# Mutations in a minibinder against DNA polymerase III subunit epsilon

The target is DNA polymerase III subunit epsilon from an Actinomycetes bacterium.

Target sequence: MDSRFANPGDVGHFLHYGGAGGTHELDQDFVVVDVETSGLDPAAGARVIEIAAVRIRPNGELVDSMSTLINPGDGDTGADWIHGITPAMVANAPTFEQVFDEFARVLDNAVFVAHHAKFDEGFVAAEAEIAGVNLAVMPAICTYWLARSSVKGTENFKLGTLATHFGISQVGAHSALDDARVVATMLPKMLASYGSLTYFTSPQPQPRLGQTGKLLTR

Starting binder sequence: MDSGFSSESWRRLMRLMIAHDDFDDFLAQLGRYDGEEERELVALLRRMRDDGDFSDEELHRVLRLMKALAGRNPDIADLFREFYKEVRRSA

The predicted pose of the binder on its target:
């Protein structure tokens, strides 16, 4: 099953996935979210151990950002010798609940963006459920899908391959913030191929809880 | 204080790695390093992909090689981290 792909029209836990290539100018900020996790599947008990959100204007101008390690509650960070986040590093980190207001503020009234966005969505939704907090329904773009749809001449669509393709320097350990910044830098470049961004306005059910943003109709 | 995947979690990760669409690219990049341990790691991973399965002994050996190589060569550590993140994101 290719449910790993976030195709335009897909509806996730709180995200309504869209694409690019319409006649309307996009006027809404983008927020790029990236997570590091203690495992592969939140349903199997894996937790977020680092989170970053980078907010940009449609033209790429940085508006706001946040990044923090997250205490997973049980001290388990999983494959730490691979990803570099040890139990000691998160022992005194805030919980997701404690950072939620800041995270939600950075996301407010923006388009949610991530590379393989269903992964980040699933973990964020699971953390929100554990914390007992509510996520607003948001429009979203998966940059893995966008790259597959618009980028030519790369061997694959891994983030590092795309960074090289767009001439984006990657330095250091590829923290959640580093990866979010790479996505934030490449997003305007990929969207330029479409001229504008539109969201689907098909007759779908209204958002489940409250208004998050509006469909862009400029 | 102890952290890390259980044996079952490592086995699941390894199954996802060897089945991943980018596995051949990962092996090709790793194969650019001309060391004995790098060659052994490439050979083991390729055999595990070809067999579609692996023993606990094979898993343990792969993990030991990966950890040793990552500890000695930061470029290899970065390669492992990047592939892990891609596998995880598409899991």
């Amino acid at each position: 099953m290719d449910s790993r792909f976030a195709n335009p029209g897909d509806v996730g836990h709180f995200l309504h996935y869209g694409g690019a290539g319409g006649t309307h100018e996009l006027d809404q900020d983008f927020v790029v979210v990236d997570v590091e996790t203690s495992g592969l599947d939140p349903a199997a008990g894996a937790r977020v151990i680092e989170i970053a959100a980078v907010r940009i204007r449609p033209n790429g101008e940085l508006v706001d950002s946040m990044s923090t390690l997250i205490n997973p509650g049980d001290g388990d960070t999983g494959a730490d010798w691979i990803h570099g986040i040890t139990p000691a590093m998160v022992a005194n980190a805030p919980t997701f609940e404690q950072v939620f207001d800041e995270f939600a503020r950075v996301l407010d009234n923006a388009v949610f963006v991530a590379h393989h966005a269903k992964f980040d969505e699933g973990f964020v939704a699971a953390e929100a459920e554990i914390a007992g907090v509510n996520l607003a329904v948001m429009p979203a773009i998966c940059t893995y899908w966008l790259a597959r749809s618009s980028v030519k001449g790369t061997e694959n669509f891994k983030l590092g391959t795309l960074a090289t393709h767009f001439g984006i320097s990657q330095v250091g350990a590829h923290s959640a913030l580093d990866d979010a910044r790479v996505v934030a830098t490449m997003l305007p470049k990929m969207l330029a191929s479409y001229g504008s961004l539109t969201y689907f306005t098909s007759p779908q059910p209204q958002p489940r809880l409250g208004q998050t943003g509006k469909l862009l109709t400029r | 204080m102890d952290s890390g995947f259980s044996s079952e979690s490592w086995r699941r990760l390894m199954r996802l790695m060897i089945a991943h669409d980018d596995f051949d690219d990962f092996l090709a990049q790793l194969g650019r390093y001309d060391g004995e341990e790098e060659r052994e790691l490439v050979a083991l991973l390729r055999r595990m992909r070809d067999d579609g399965d692996f023993s606990d002994e094979e898993l343990h050996r792969v993990l030991r090689l990966m950890k040793a190589l990552a500890g000695r060569n930061p470029d290899i550590a970065d390669l492992f981290r990047e592939f892990y993140k891609e596998v995880r994101r598409s899991a």

All structures and effects on binding described here are computational predictions rather than measurements.

1. The first round mutates G to Y at position 4 and A to F at position 91, in the binder's terminal loops, and is predicted to weaken binding. Y4 trades glycine's backbone hydrogen bond with target G78 for one with D76 and rests against target G45 and A46. F91 reaches target L40, while binder R12 and R88 lose contact with it. The rings may displace useful packing, though their effects cannot be separated. The starting binder remains the template, the best design so far on which each round builds.

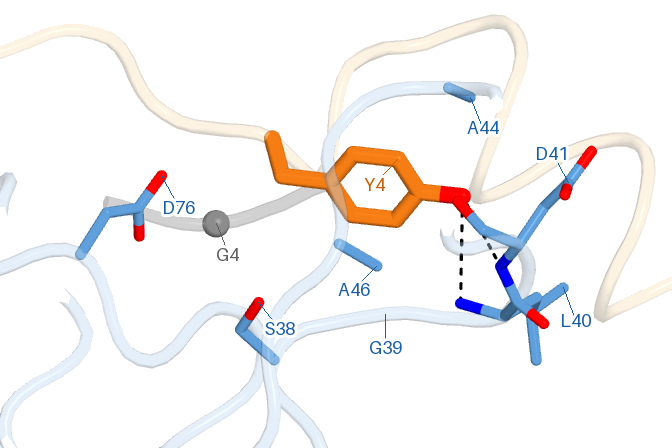
G to Y at position 4 near target G39, A46 and D76, with the old binder overlaid on the new pose (old side chain gray, new orange, target residues blue). Each close-up shows one of several predicted models, with close polar atoms joined by dashes; the description keeps to bonds found in a majority of the models.

2. Mutating E to D at position 82, in helix 5, leaves predicted binding about the same. The shorter acid gives up a hydrogen bond to the backbone of target G160 and only grazes H174, suggesting that this bond contributes little. The template keeps E82.

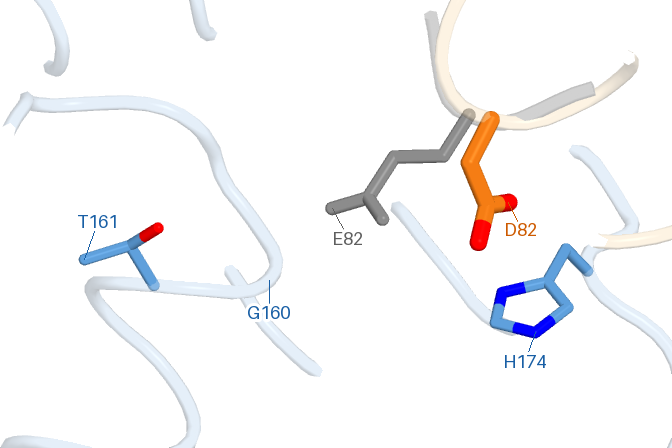
E to D at position 82, with target G160, T161 and H174.

3. Replacing A with M at position 91 brings no appreciable predicted change and is not adopted. The terminal alanine only brushes target R4, whereas methionine lies against target L40. A hydrophobic contact from a presumably mobile chain end may be worth little.

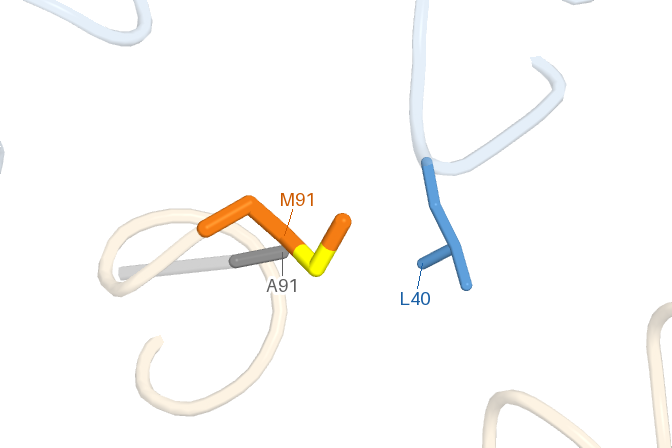
A to M at position 91, beside target L40.

4. A predicted loss follows R to F at position 12, in helix 1, with L to V at position 63, in helix 4. Position 12 still meets target L40, and position 63 stays at the fringe of target W81. These similar contacts do not explain the result, and both mutations are discarded.

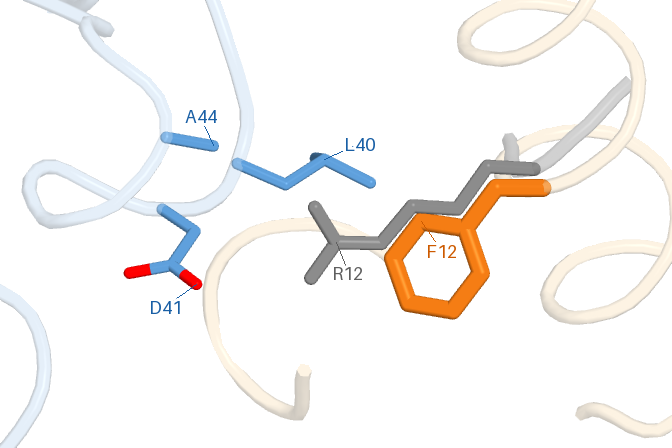
R to F at position 12, with target L40, D41 and A44.

5. With E to Q at position 86, in helix 5, predicted binding holds roughly steady. The amide stays against target K158 but loses the hydrogen bond to target H116, while binder E82 switches its hydrogen bond from target G160 to H174. The charge at position 86 appears dispensable, but the template is unchanged.

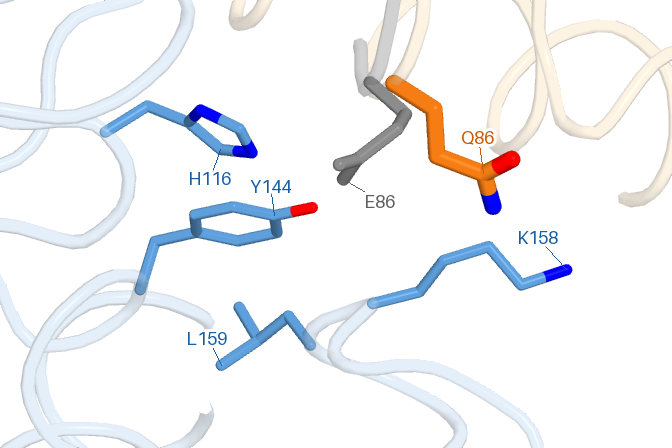
E to Q at position 86, with target H116, Y144 and K158.

6. Together, D to E at position 22, in a loop, and Y to H at position 84, in helix 5, are predicted to diminish binding. E22 adds a salt bridge to target K158, but the smaller H84 keeps only I82 of tyrosine's target partners A79, I82 and H83. Binder K85 and R88 also rearrange their polar contacts. Disturbance along helix 5 may outweigh the new salt bridge, and neither mutation is kept.

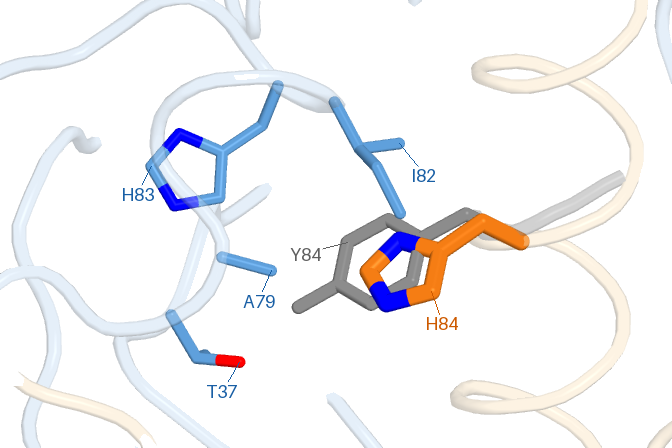
Y to H at position 84, with target A79, I82 and H83.

7. The pairing of S to E at position 9, in helix 1, and D to E at position 21, in the following loop, is predicted to strengthen binding. Position 9 has no stable target contact before or after. Where D21 scarcely reaches target R4, E21 forms a salt bridge with it and a hydrogen bond to target Y144. Glutamate's extra methylene probably supplies the needed reach, although E9 may also contribute. Both mutations enter the template.

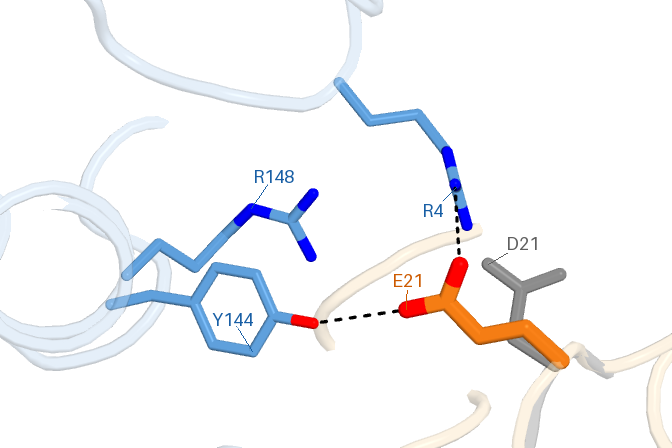
D to E at position 21, with target R4, Y144 and R148.

8. Two mutations in helix 5, F to Y at position 80 and E to N at position 82, produce a large predicted loss. Y80 gains packing against target W81 and I82, but N82 loses the bond to target G160, and binder E21 loses its bond to target Y144. Since round 2 tolerated losing the G160 bond, the cost may lie in accommodating the tyrosine hydroxyl or in asparagine's missing charge and poor fit to helices. The template stands.

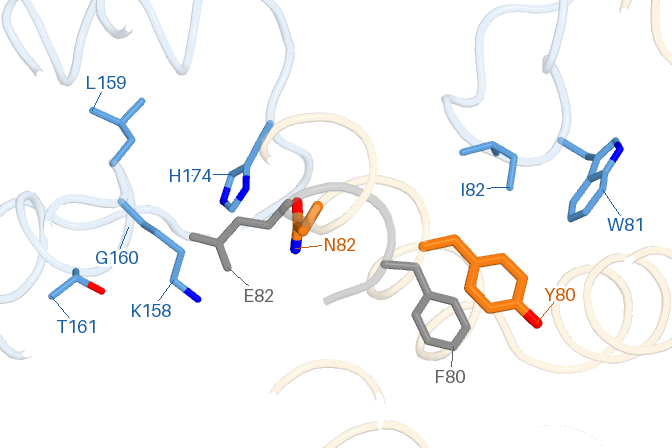
F to Y at position 80 and E to N at position 82, with target W81, I82, G160 and H174.

9. Binding is predicted to weaken with S to F at position 3, in the N-terminal loop. Serine only skims target G78 and D80, while F3 lies against target W81 and forms a backbone hydrogen bond to it. The added contacts do not account for the loss, and S3 stays.

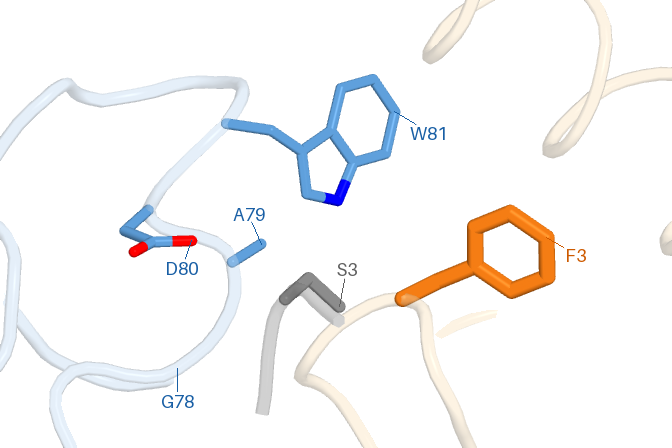
S to F at position 3, with target G78, D80 and W81.

10. Combining D to S at position 25, in helix 2, with D to L at position 78, in helix 5, is predicted to be about neutral. S25 replaces a like-charge approach to target E155 with a hydrogen bond but forfeits the salt bridge to target K158. L78 gains contact with target A173, while binder L13 leaves target L40. These exchanges may cancel, and neither mutation is carried forward.

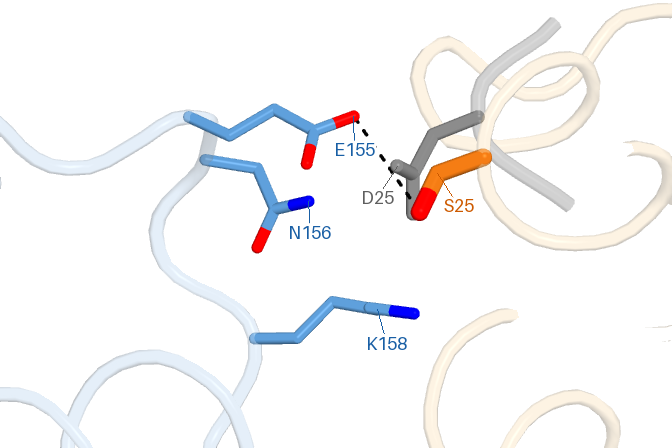
D to S at position 25, with target E155, N156 and K158.

11. Changing F to Y at position 5, in the N-terminal loop, and Y to W at position 84 is predicted to diminish binding sharply. Y5 retains the contacts with target G39, G78 and A79. W84 holds target I82 but not H83, and neighbouring K85 exchanges its links to target E36 and H174 for a salt bridge to D34. The bulky indole may unsettle helix 5, though the Y5 hydroxyl could also be costly. Both are dropped.

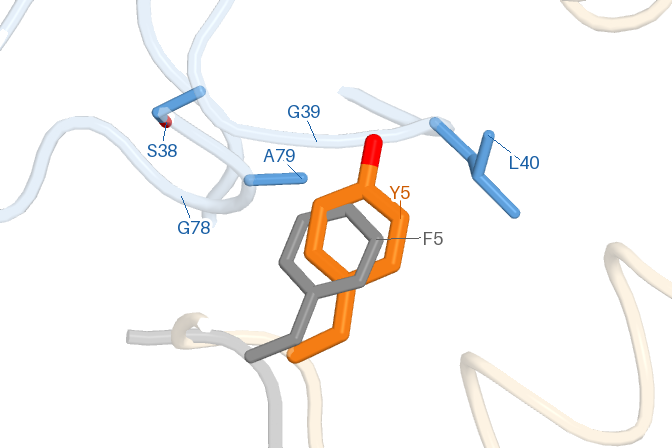
F to Y at position 5, with target G39, G78 and A79.

12. Mutating K to L at position 67, in helix 4, and R to L at position 89, in helix 5, gives a predicted loss. L67 still touches target W81, and L89 target H116 and F119, but leucine cannot reproduce arginine's salt bridges to target D34 and D179. The binder shifts, and its F5 and W10 lose some packing. Removing the charge beside these acids is a plausible cause, and the template keeps both basic residues.

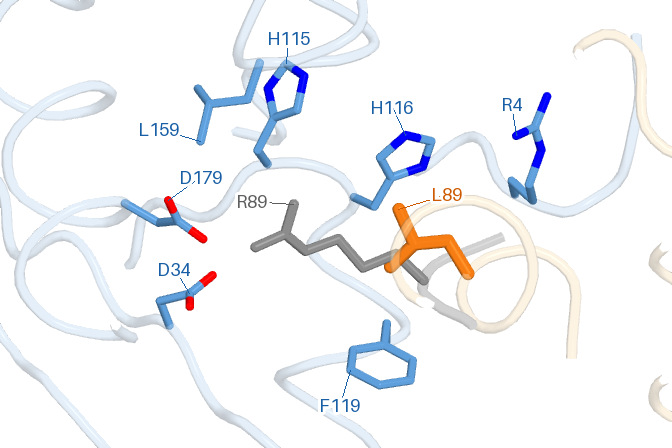
R to L at position 89, with target D34, H116, F119 and D179.

13. On its own, L to V at position 16, in helix 1, is predicted to weaken binding. Either residue makes only marginal contact with target L40, and binder R12 even gains a salt bridge to target D41, so the contacts offer no explanation. A β-branched side chain may suit the helix less well. L16 is retained.

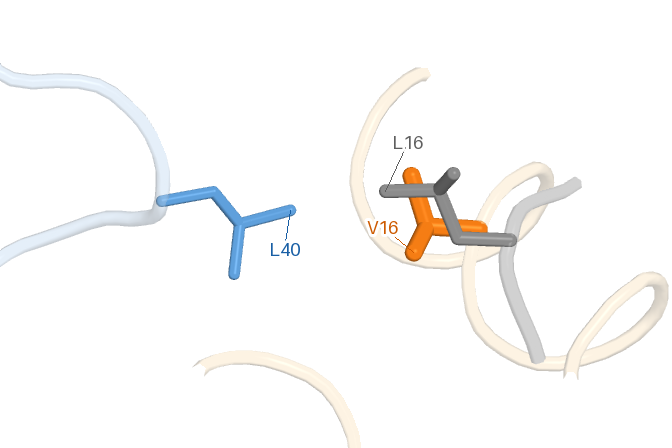
L to V at position 16, beside target L40.

14. The combination of L to I at position 16 and E to I at position 86 is predicted to diminish binding. I16 remains at the edge of target L40, and I86 keeps target K158 but loses the H116 hydrogen bond, as the tolerated glutamine did. Binder R89 swaps target D179 for D120, and binder E21 releases target Y144. Placing β-branched residues in two helices may disturb their geometry, and the pair is set aside.

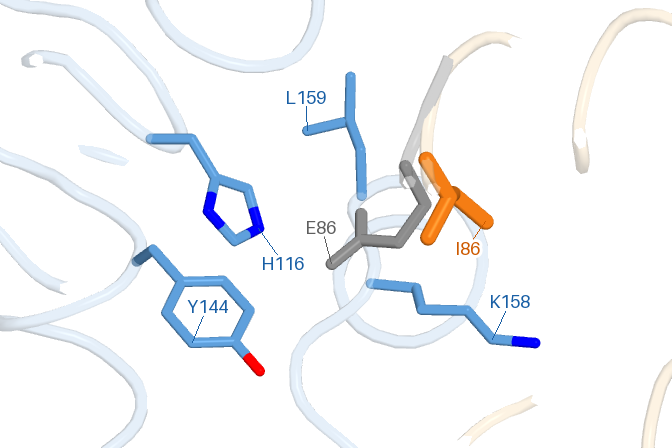
E to I at position 86, with target H116, Y144 and K158.

15. A large predicted loss accompanies Y to K at position 84 with R to M at position 89. K84 gains a salt bridge to target E36 and a hydrogen bond to the T37 backbone. M89 rests on target R4 and H116, without the bridges to D34 and D179. As in round 12, the binder shifts, here costing its F5, W10 and R12 some packing. This supports an anchoring role for R89, although neither round isolates it. The template is unchanged.

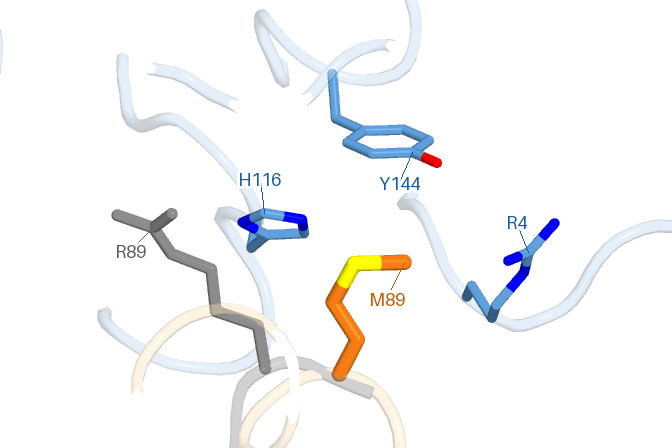
R to M at position 89 near target R4, H116 and Y144, with the old binder overlaid on the new pose.

16. Introducing D to Y at position 25 and R to F at position 88, in helix 5, is predicted to weaken binding. Y25 lies against target E155 and K158, and F88 against target G39, L40 and F119. The salt bridges these positions made to target K158 and E36 disappear, as does a hydrogen bond to the V35 backbone. Bulky rings may fit these partly charged sites poorly, and neither is kept.

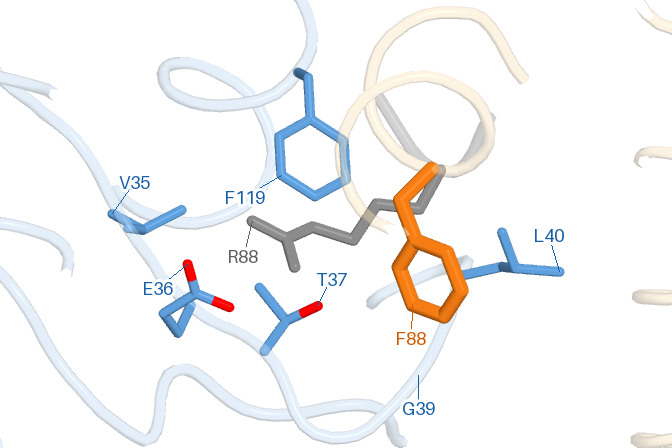
R to F at position 88, with target E36, L40 and F119.

17. Mutating F to V at position 80, in helix 5, is predicted to boost binding. Phenylalanine hardly meets target I82, whereas the smaller valine packs against it. Binder Y84 loses its packing with target H83, and binder R88 with target E36, yet the design improves. A compact hydrophobic group probably seats better here, and V80 joins the template.

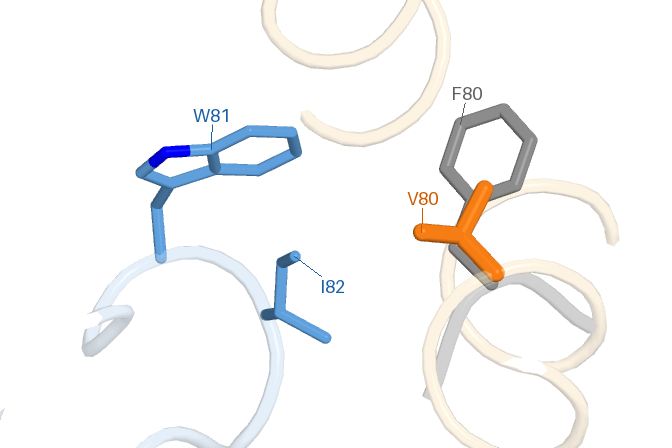
F to V at position 80, with target W81 and I82.

18. Predicted binding is essentially unchanged by L to F at position 13, in helix 1, with R to N at position 88. F13 loses contact with target L40. N88 keeps target L40 and F119 but gives up the E36 salt bridge, while binder K85 gains contacts with target D34 and E36. The lysine may compensate, suggesting that position 88 need not be charged. Neither mutation is adopted.

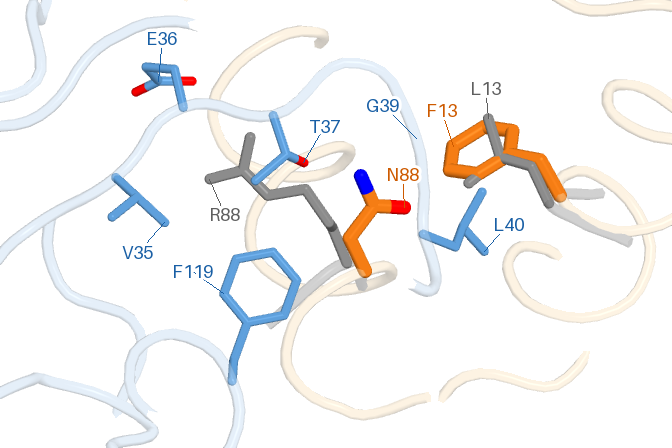
R to N at position 88 and L to F at position 13, with target E36, L40 and F119.

The best design is the template from round 17, carrying S to E at position 9, D to E at position 21 and F to V at position 80. It shows a large predicted gain over the start, and its interface is modelled with confidence.

Final binder sequence: MDSGFSSEEWRRLMRLMIAHEDFDDFLAQLGRYDGEEERELVALLRRMRDDGDFSDEELHRVLRLMKALAGRNPDIADLVREFYKEVRRSA

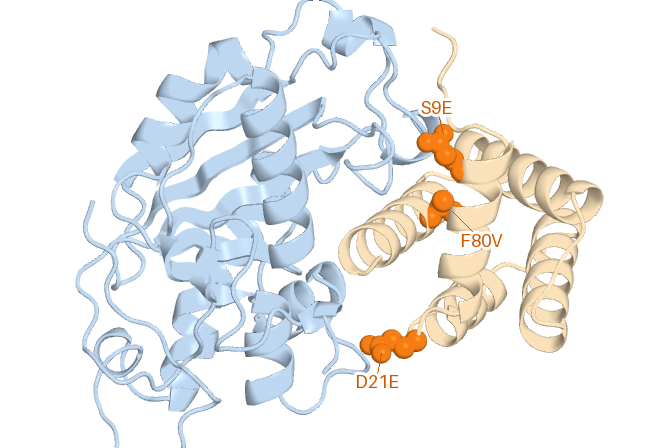
The final complex, with the target pale blue, the binder pale orange and side chains that differ from the start as orange spheres.

The predictions favor a binder whose helix 5 presents long, basic side chains to the target's acidic cluster, with K85 meeting target E36 and D179, and R89 meeting target D34 and D179. Binder R88 adds a bridge to target E36, though asparagine is tolerated there in one pairing. They also favor hydrophobic cover for target A79, W81 and I82, supplied by binder F5, W10, M66, the aliphatic stem of K67, Y84 and a compact V80, the only gain traced to a single mutation. At binder position 21, an acid long enough to reach target Y144 appears preferable, although its salt bridge to target R4 does not persist in the final model.

The predictions disfavor designs that make position 89 hydrophobic, replace Y84, put a β-branched residue at position 16 or add aromatic rings at the chain ends, with the caution that most of this evidence comes from paired mutations. Extra contacts alone are a poor guide, and the predicted gains come with modest changes in reach and fit that leave the charged anchors in place.